# Substitutions in a minibinder against TIFAB

The target was TRAF-interacting protein with FHA domain-containing protein B (TIFAB).

Target sequence: MESTLTVLQVSLYHPTLGPVAFAKVPPQLQHDTSRLLVGRGQDTHIQLQLPQLSRHHLSLEPYLEKGSTLLAFCLKVLSRRSCVWVNGLPLRYLEQVPLSVVNRISFSGIQMVVRSEGGASLEAFVCYFRFSSSPLIHRPKAQETDEWENIVKKETSPASGEATHDLLGSPQGSSRTQTAVSSQALEEQQK

Starting binder sequence: LSFVYSLSQAGKRQFVIDKYRRFVRRNGYSEEFFQQIRAAVLASSDEAFNEFLPKFLYGDDDQQ

Predicted structure:
């Protein structure tokens, strides 16, 4: 008996780069029930060409919950240095959380909303990708909910202050180059 | 990285663009992709760019 596939509708948004951040993401992707890798690596199933991402940044992992006839999914963080936020919960390396019907996920400046519609098949699922031109996840208004005041005692905030601060951050090399040159660009593309 | 925050808005954007140029070259991505990234960074509002910059430099982990 043929079975309908579970559908993941995946909306993606980047506030600064817009849809070009998702240039390698296809409009749809059918995948078996192995883990679905997301990251900047060319060996990922959802490749995001952003230098701040890990090669393998996170995975979506199908599983069958006891007593269920539908695929469920969890999100697992694979990045060693970056936090992934799922429905307001911060996750770090190797932490995972089950996904619900609607999931608001953010990481490294990307907003990703995953909506699932269950299907009967236990052998595959399909993702449909949409690229939004407007924010998908609204934040508390910065006017006063901003925890930056607590953070400023320990770190800088770029929101309203462009003042220089003495931070532990490592200076990225090659601080700047005006424009326009041949493909003989220098190296040192990421840290 | 504190050095970056002392730059003008144009200088901050150029810093990001320069880092992206190196990223594109090291990974063998197309020049067309880089030019689209550059255009997006230059066209972004100061508000969007200022929110993006720390996440680009430090990731979400650094927002303590």
């Amino acid at each position: 008996m043929e079975s309908t596939l579970t559908v993941l509708q995946v909306s993606l948004y980047h506030p600064t780069l817009g849809p070009v951040a998702f240039a390698k993401v296809p409009p749809q992707l059918q995948h078996d029930t192995s883990r679905l890798l997301v990251g900047r690596g060319q060996d990922t199933h959802i490749q995001l060409q952003l230098p701040q991402l890990s090669r393998h940044h996170l995975s979506l992992e199908p599983y069958l919950e006891k007593g269920s006839t539908l695929l469920a999914f969890c999100l697992k963080v694979l990045s060693r240095r970056s936090c992934v936020w799922v429905n307001g919960l911060p996750l770090r390396y190797l932490e995972q959380v089950p996904l619900s019907v609607v999931n608001r996920i953010s990481f490294s400046g990307i907003q990703m909303v995953v909506r699932s519609e269950g299907g009967a098949s236990l052998e595959a699922f399909v993702c449909y990708f949409r690229f939004s031109s407007s924010p998908l996840i609204h934040r508390p208004k910065a006017q006063e909910t901003d925890e930056w005041e607590n953070i400023v005692k320990k770190e800088t905030s770029p929101a309203s202050g462009e003042a220089t601060h003495d931070l532990l951050g490592s200076p990225q090399g090659s601080s700047r180059t005006q424009t326009a040159v041949s493909s003989q660009a220098l190296e040192e593309q990421q840290k | 990285l504190s050095f970056v925050y002392s730059l003008s808005q144009a200088g901050k954007r150029q810093f990001v663009i320069d880092k992206y140029r190196r990223f594109v070259r090291r990974n063998g991505y197309s020049e067309e992709f880089f030019q689209q990234i550059r255009a997006a960074v230059l066209a972004s509002s100061d508000e969007a760019f200022n929110e993006f910059l720390p996440k680009f430099l430090y990731g979400d982990d650094d927002q303590q």

All structures and effects described here were predicted by computation, and none was measured experimentally.

## Step 1: Gln63Asp

Gln63, in the binder's C-terminal tail, had no lasting contact with the target. Replacing it with aspartate improved predicted engagement, and this variant became the parent, the design on which the next substitution was made.

Asp63 formed a salt bridge with target Arg40. The binder also repositioned, and its Asp60 gained hydrogen bonds to target Ser54, Ser79 and the Arg81 backbone. The added negative charge probably suited this arginine-bearing surface.

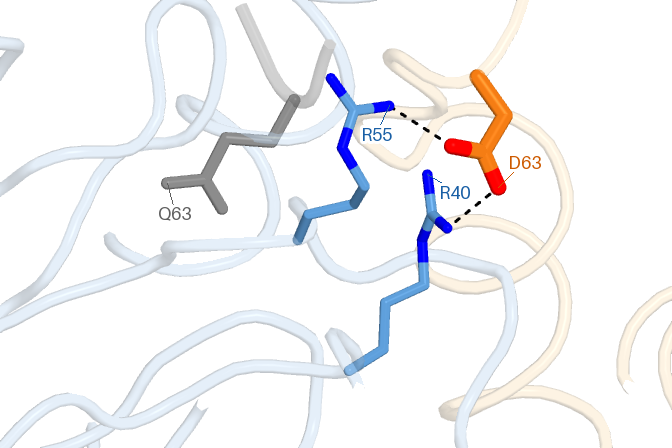
Gln63Asp near target Arg40 and Arg55, with the old binder overlaid on the new pose, the old side chain gray, the new one orange and target residues blue. Each close-up shows one of several predicted models, with close polar atoms joined by dashes; the discussion ignores those that don't recur across predictions.

## Step 2: Leu1Ile

Leu1, at the binder's N-terminus, had no regular partner on the target. With isoleucine there, predicted binding moved downward, and the parent was kept. Ile1 found no partner either, so the contacts do not explain the loss.

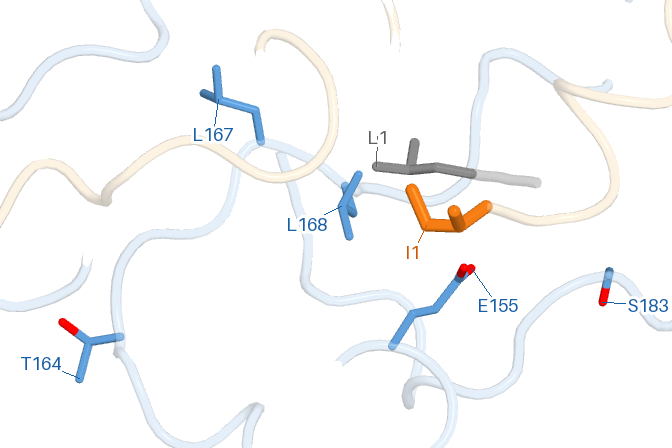
Leu1Ile, shown with target Glu155, Thr164, Leu167, Leu168 and Ser183.

## Step 3: Tyr58Glu

Tyr58, in binder helix 4, lay against target Ile151 and Glu155. Glutamate was predicted to reduce affinity and was dropped.

Glu58 made no persistent contact, and the pose changed. Losing the ring's packing surface may have mattered, perhaps compounded by repulsion from target Glu155.

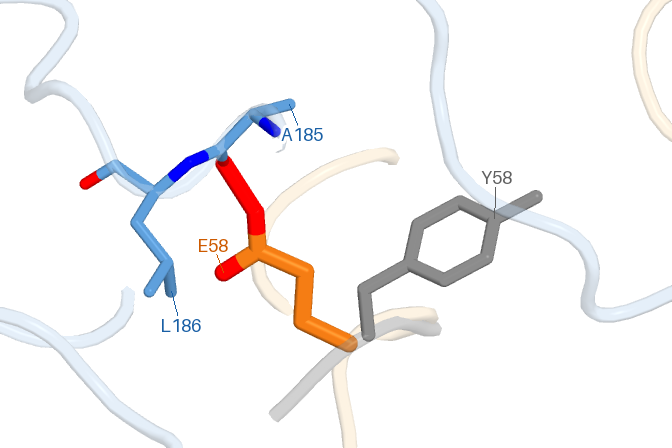
Tyr58Glu with target Ala185 and Leu186, the old binder overlaid on the new pose.

## Step 4: Ala40Leu

Ala40, in binder helix 3, touched target Leu17. Leucine left modelled engagement comparable to the parent's and was not carried forward.

Leu40 reached target Val20 as well as Leu17, but binder Phe33 lost target Ala23, and binder Ser44 and Ala48 lost target Thr16. These gains and losses may have cancelled.

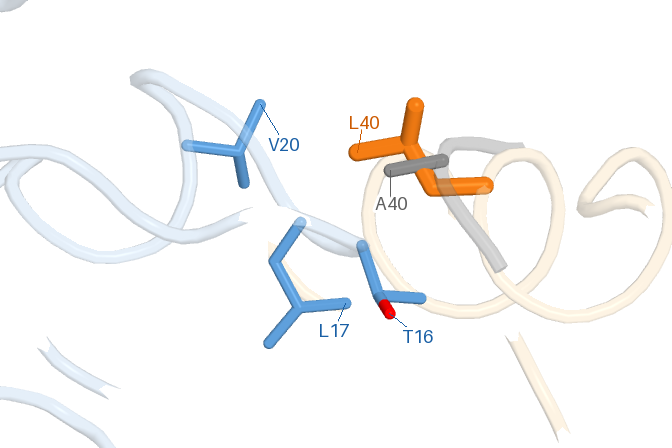
Ala40Leu beside target Thr16, Leu17 and Val20.

## Step 5: Gly59Asp

Gly59, at the start of the binder's tail, only grazed target Gln52. Aspartate sent computed binding downward, so glycine stayed.

Asp59 packed against Gln52, but neighbouring binder Asp60 lost its hydrogen bonds to the backbones of target Gln52 and Arg81. Glycine's flexibility may have helped the tail settle into place.

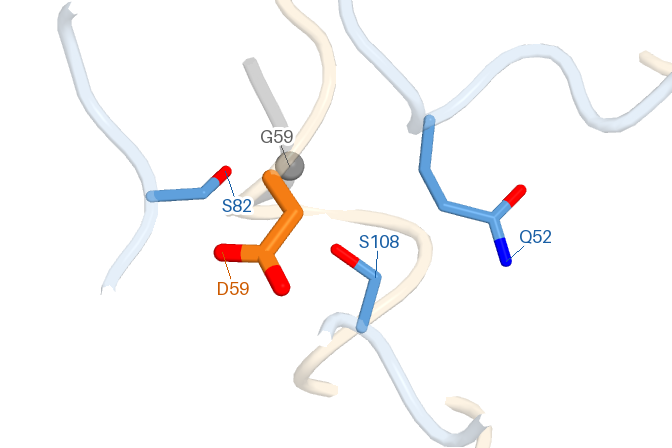
Gly59Asp with target Gln52, Ser82 and Ser108, the old binder overlaid on the new pose.

## Step 6: Val41Ile

Val41, in binder helix 3, scarcely reached target Leu17. Isoleucine was an affinity-enhancing change in the prediction, and it joined Asp63 in the parent.

Ile41 rested against Leu17, although binder Asp60 lost its hydrogen bond to the target Arg81 backbone. The extra carbon probably closed a small hydrophobic gap while preserving valine's branched shape.

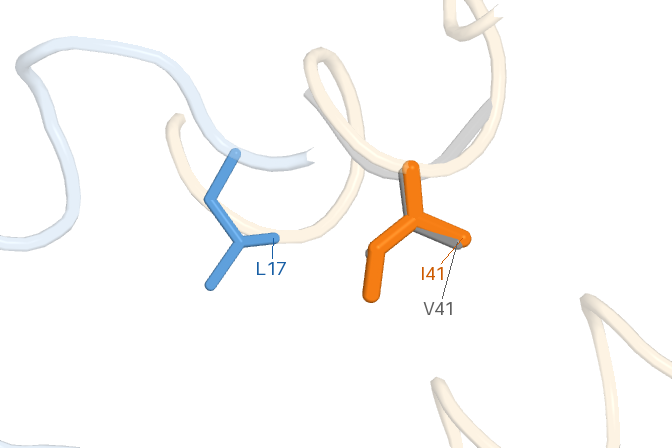
Val41Ile beside target Leu17.

## Step 7: Tyr58Gln

In this parent, binder Tyr58 leaned on target Val152. Glutamine reduced predicted engagement and was set aside.

Gln58 held no stable contact, the binder moved, and its Lys55 came away from target Ser108 and Gly109. Since neutral glutamine and charged glutamate both fell short, loss of the ring is a likelier common cause than charge.

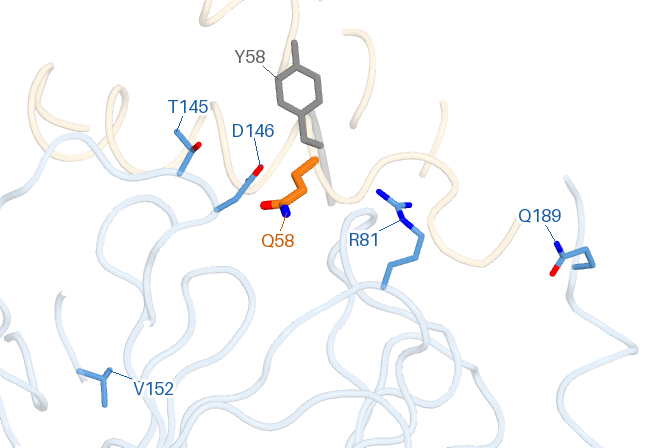
Tyr58Gln, shown with target Arg81, Thr145, Asp146, Val152 and Gln189.

## Step 8: Ile37Met

Ile37, in binder helix 3, sat against target Leu17 and Val20. With methionine, predicted binding fell steeply, and the parent stood.

Met37 touched the same residues, but the pose changed, and binder Tyr20 lost both its packing against target Leu17 and its hydrogen bond to the target Gln49 backbone. A longer, unbranched chain apparently could not seat the binder as isoleucine had.

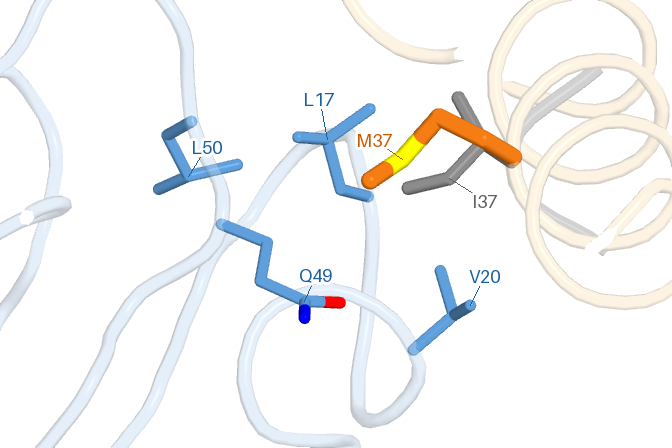
Ile37Met among target Leu17, Val20, Gln49 and Leu50.

## Step 9: Gln36Met

Gln36, also in binder helix 3, contacted target Val20. Methionine was computed to be roughly affinity-neutral and was not adopted. Met36 kept that contact in an altered pose, suggesting that extra hydrophobicity offered little here.

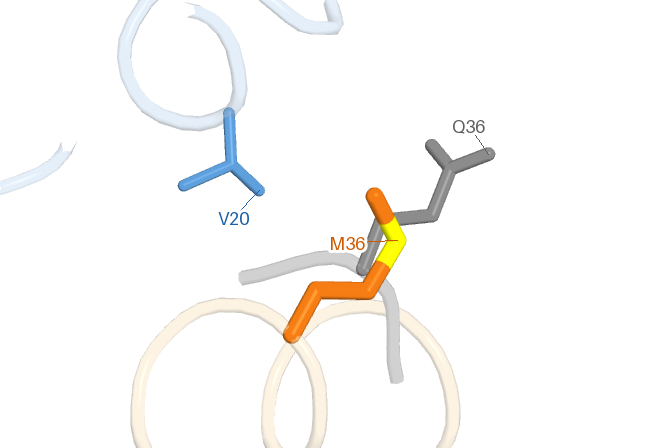
Gln36Met beside target Val20.

## Step 10: Tyr29Gln

Tyr29, in the loop between binder helices 2 and 3, hydrogen-bonded to target Gln47 and lay against target Gln49. Glutamine gave predicted engagement similar to the parent's, and tyrosine was retained.

In a shifted pose, Gln29 lacked the Gln47 bond but touched target Lys24 and Gln49, while binder Asn27 gained a hydrogen bond to Gln49. These contacts may have offset both the missing bond and some lost packing on target Leu17 and Val20.

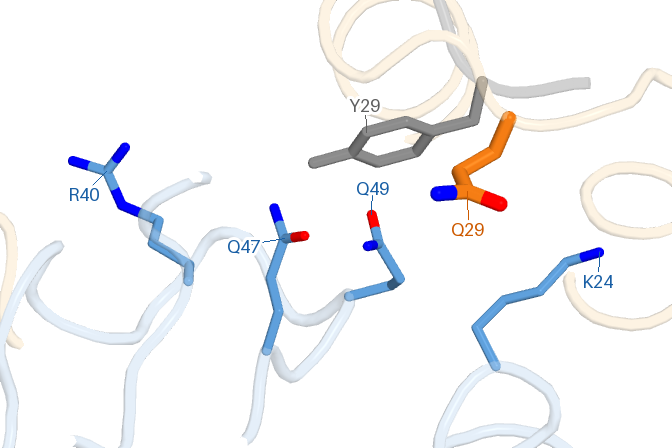
Tyr29Gln with target Lys24, Arg40, Gln47 and Gln49.

## Step 11: Tyr5Asn

Tyr5, in binder helix 1, made no consistent target contact in the parent. The predicted direction of binding with asparagine was downward, so it was discarded.

Asn5 was likewise unengaged. Binder Asp63 recovered its salt bridge to target Arg40, which had lapsed in this parent, while binder Lys55 lost target Gly109. These mixed changes offer no clear explanation.

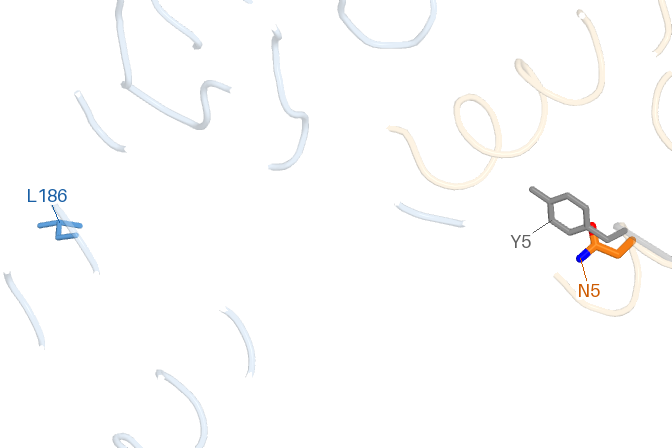
Tyr5Asn, shown with target Leu186.

## Step 12: Tyr29Met

Methionine replaced binder Tyr29, the partner of target Gln47 and Gln49. It was predicted to reduce affinity greatly, and the parent remained.

Met29 still touched Gln49, but the hydrogen bond was gone and the binder moved. Glutamine had been tolerated without that bond, so the position may need a polar group more than a particular link to Gln47.

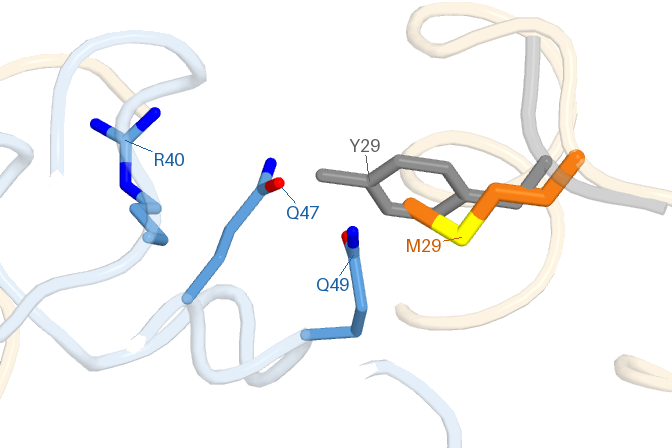
Tyr29Met with target Arg40, Gln47 and Gln49.

## Step 13: Tyr5Val

Binder Tyr5, still without a settled target partner, was changed to valine. Modelled engagement declined relative to the parent, which was kept.

Val5 gained no contact, and the pose shifted. Valine and asparagine are both poor helix formers, so an effect on helix 1 is possible, though the contacts cannot establish it.

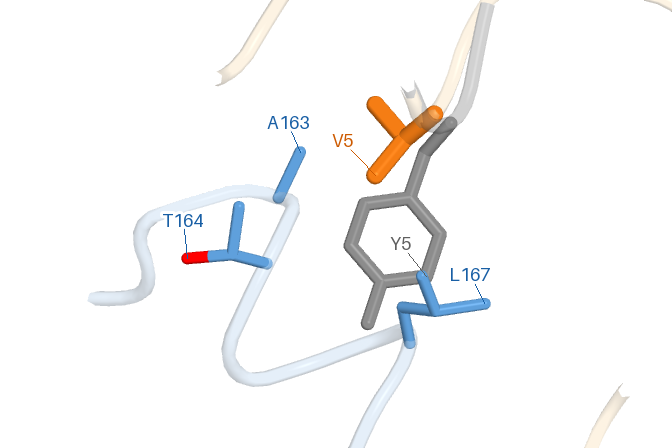
Tyr5Val with target Ala163, Thr164 and Leu167, the old binder overlaid on the new pose.

## Step 14: Ile37Phe

Phenylalanine replaced binder Ile37, which had spanned target Leu17 and Val20. Computed binding went sharply downward, and isoleucine stayed.

Phe37 kept only Leu17. As the binder moved, its Tyr20 lost target Leu17 and Leu50, and its Phe33 lost Val20. Together with the methionine result, this suggests that the site depended on shape and that hydrophobicity alone was insufficient.

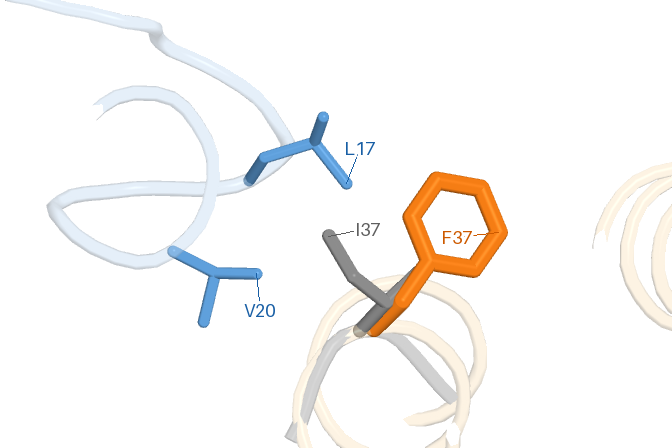
Ile37Phe beside target Leu17 and Val20.

## Step 15: Ala48Leu

Ala48, in binder helix 4, made a backbone hydrogen bond to target Thr16. Leucine was predicted to enhance affinity and was carried into the parent.

Leu48 preserved that bond and added packing against target Pro15, whose nonpolar ring probably suited the larger side chain. Binder Ser44 lost Thr16, but the binder's tail may have helped, with Asp62 reaching target Ser54 and Asp63 pairing with target Arg40.

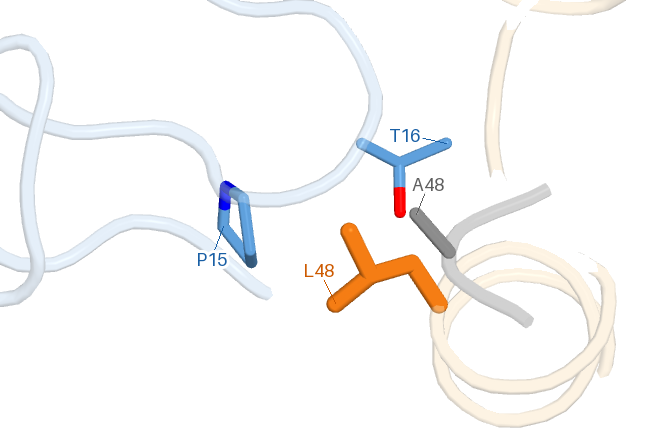
Ala48Leu beside target Pro15 and Thr16.

## Step 16: Gln36Glu

Binder Gln36, resting on target Val20, was changed to glutamate. Predicted engagement was lower than the parent's, so glutamine remained.

Glu36 still touched Val20, and binder Asp60 gained contact with target Ser54. Because uncharged methionine had been tolerated, the likely cost was placing a charge against a nonpolar side chain.

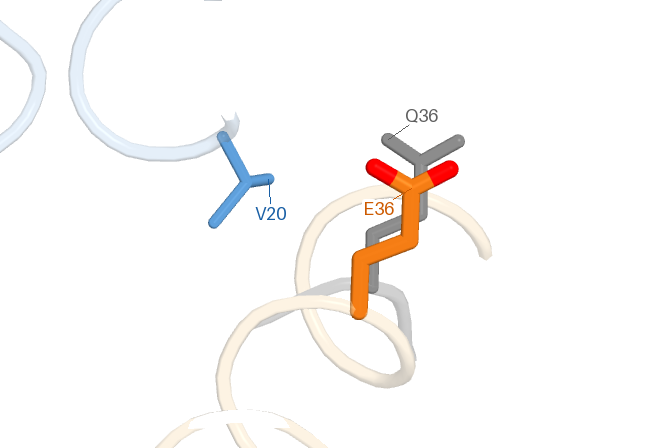
Gln36Glu beside target Val20.

## The final design

The best design combined Gln63Asp, Val41Ile and Ala48Leu. Its predicted binding was far better than that of the starting binder, and its interface was modelled with confidence.

Final binder sequence: LSFVYSLSQAGKRQFVIDKYRRFVRRNGYSEEFFQQIRAAILASSDELFNEFLPKFLYGDDDDQ

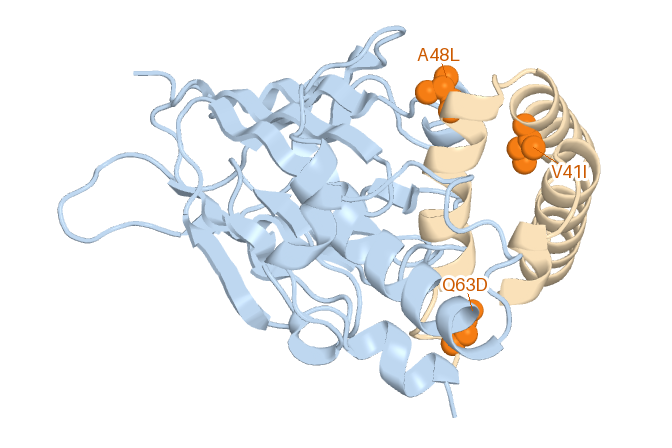
The whole final complex, with the target pale blue, the binder pale orange and side chains that differ from the start as orange spheres.

## What this target wants from a binder

The predictions favored closely fitted hydrophobic side chains along the target stretch from His14 to Val20. Binder Ile37 was especially sensitive to shape, while Ile41 and Leu48 extended the packing to target Leu17 and Pro15. Binder Phe33 and Phe52 also covered this stretch, and binder Tyr20, Phe23 and Phe56 met target Gln49 to Pro51, although these aromatics were never varied.

They also favored a polar group at binder position 29, either tyrosine or glutamine, an uncharged residue at 36, and an acidic tail near target Arg40, with aspartate at 63 and glycine retained at 59.

Chiefly to be avoided in the binder were methionine or phenylalanine at 37 and methionine at 29. Smaller predicted penalties followed glutamate at 36, aspartate at 59 and every tested replacement of Leu1, Tyr5 or Tyr58, so even residues with little visible contact should not be assumed free to change.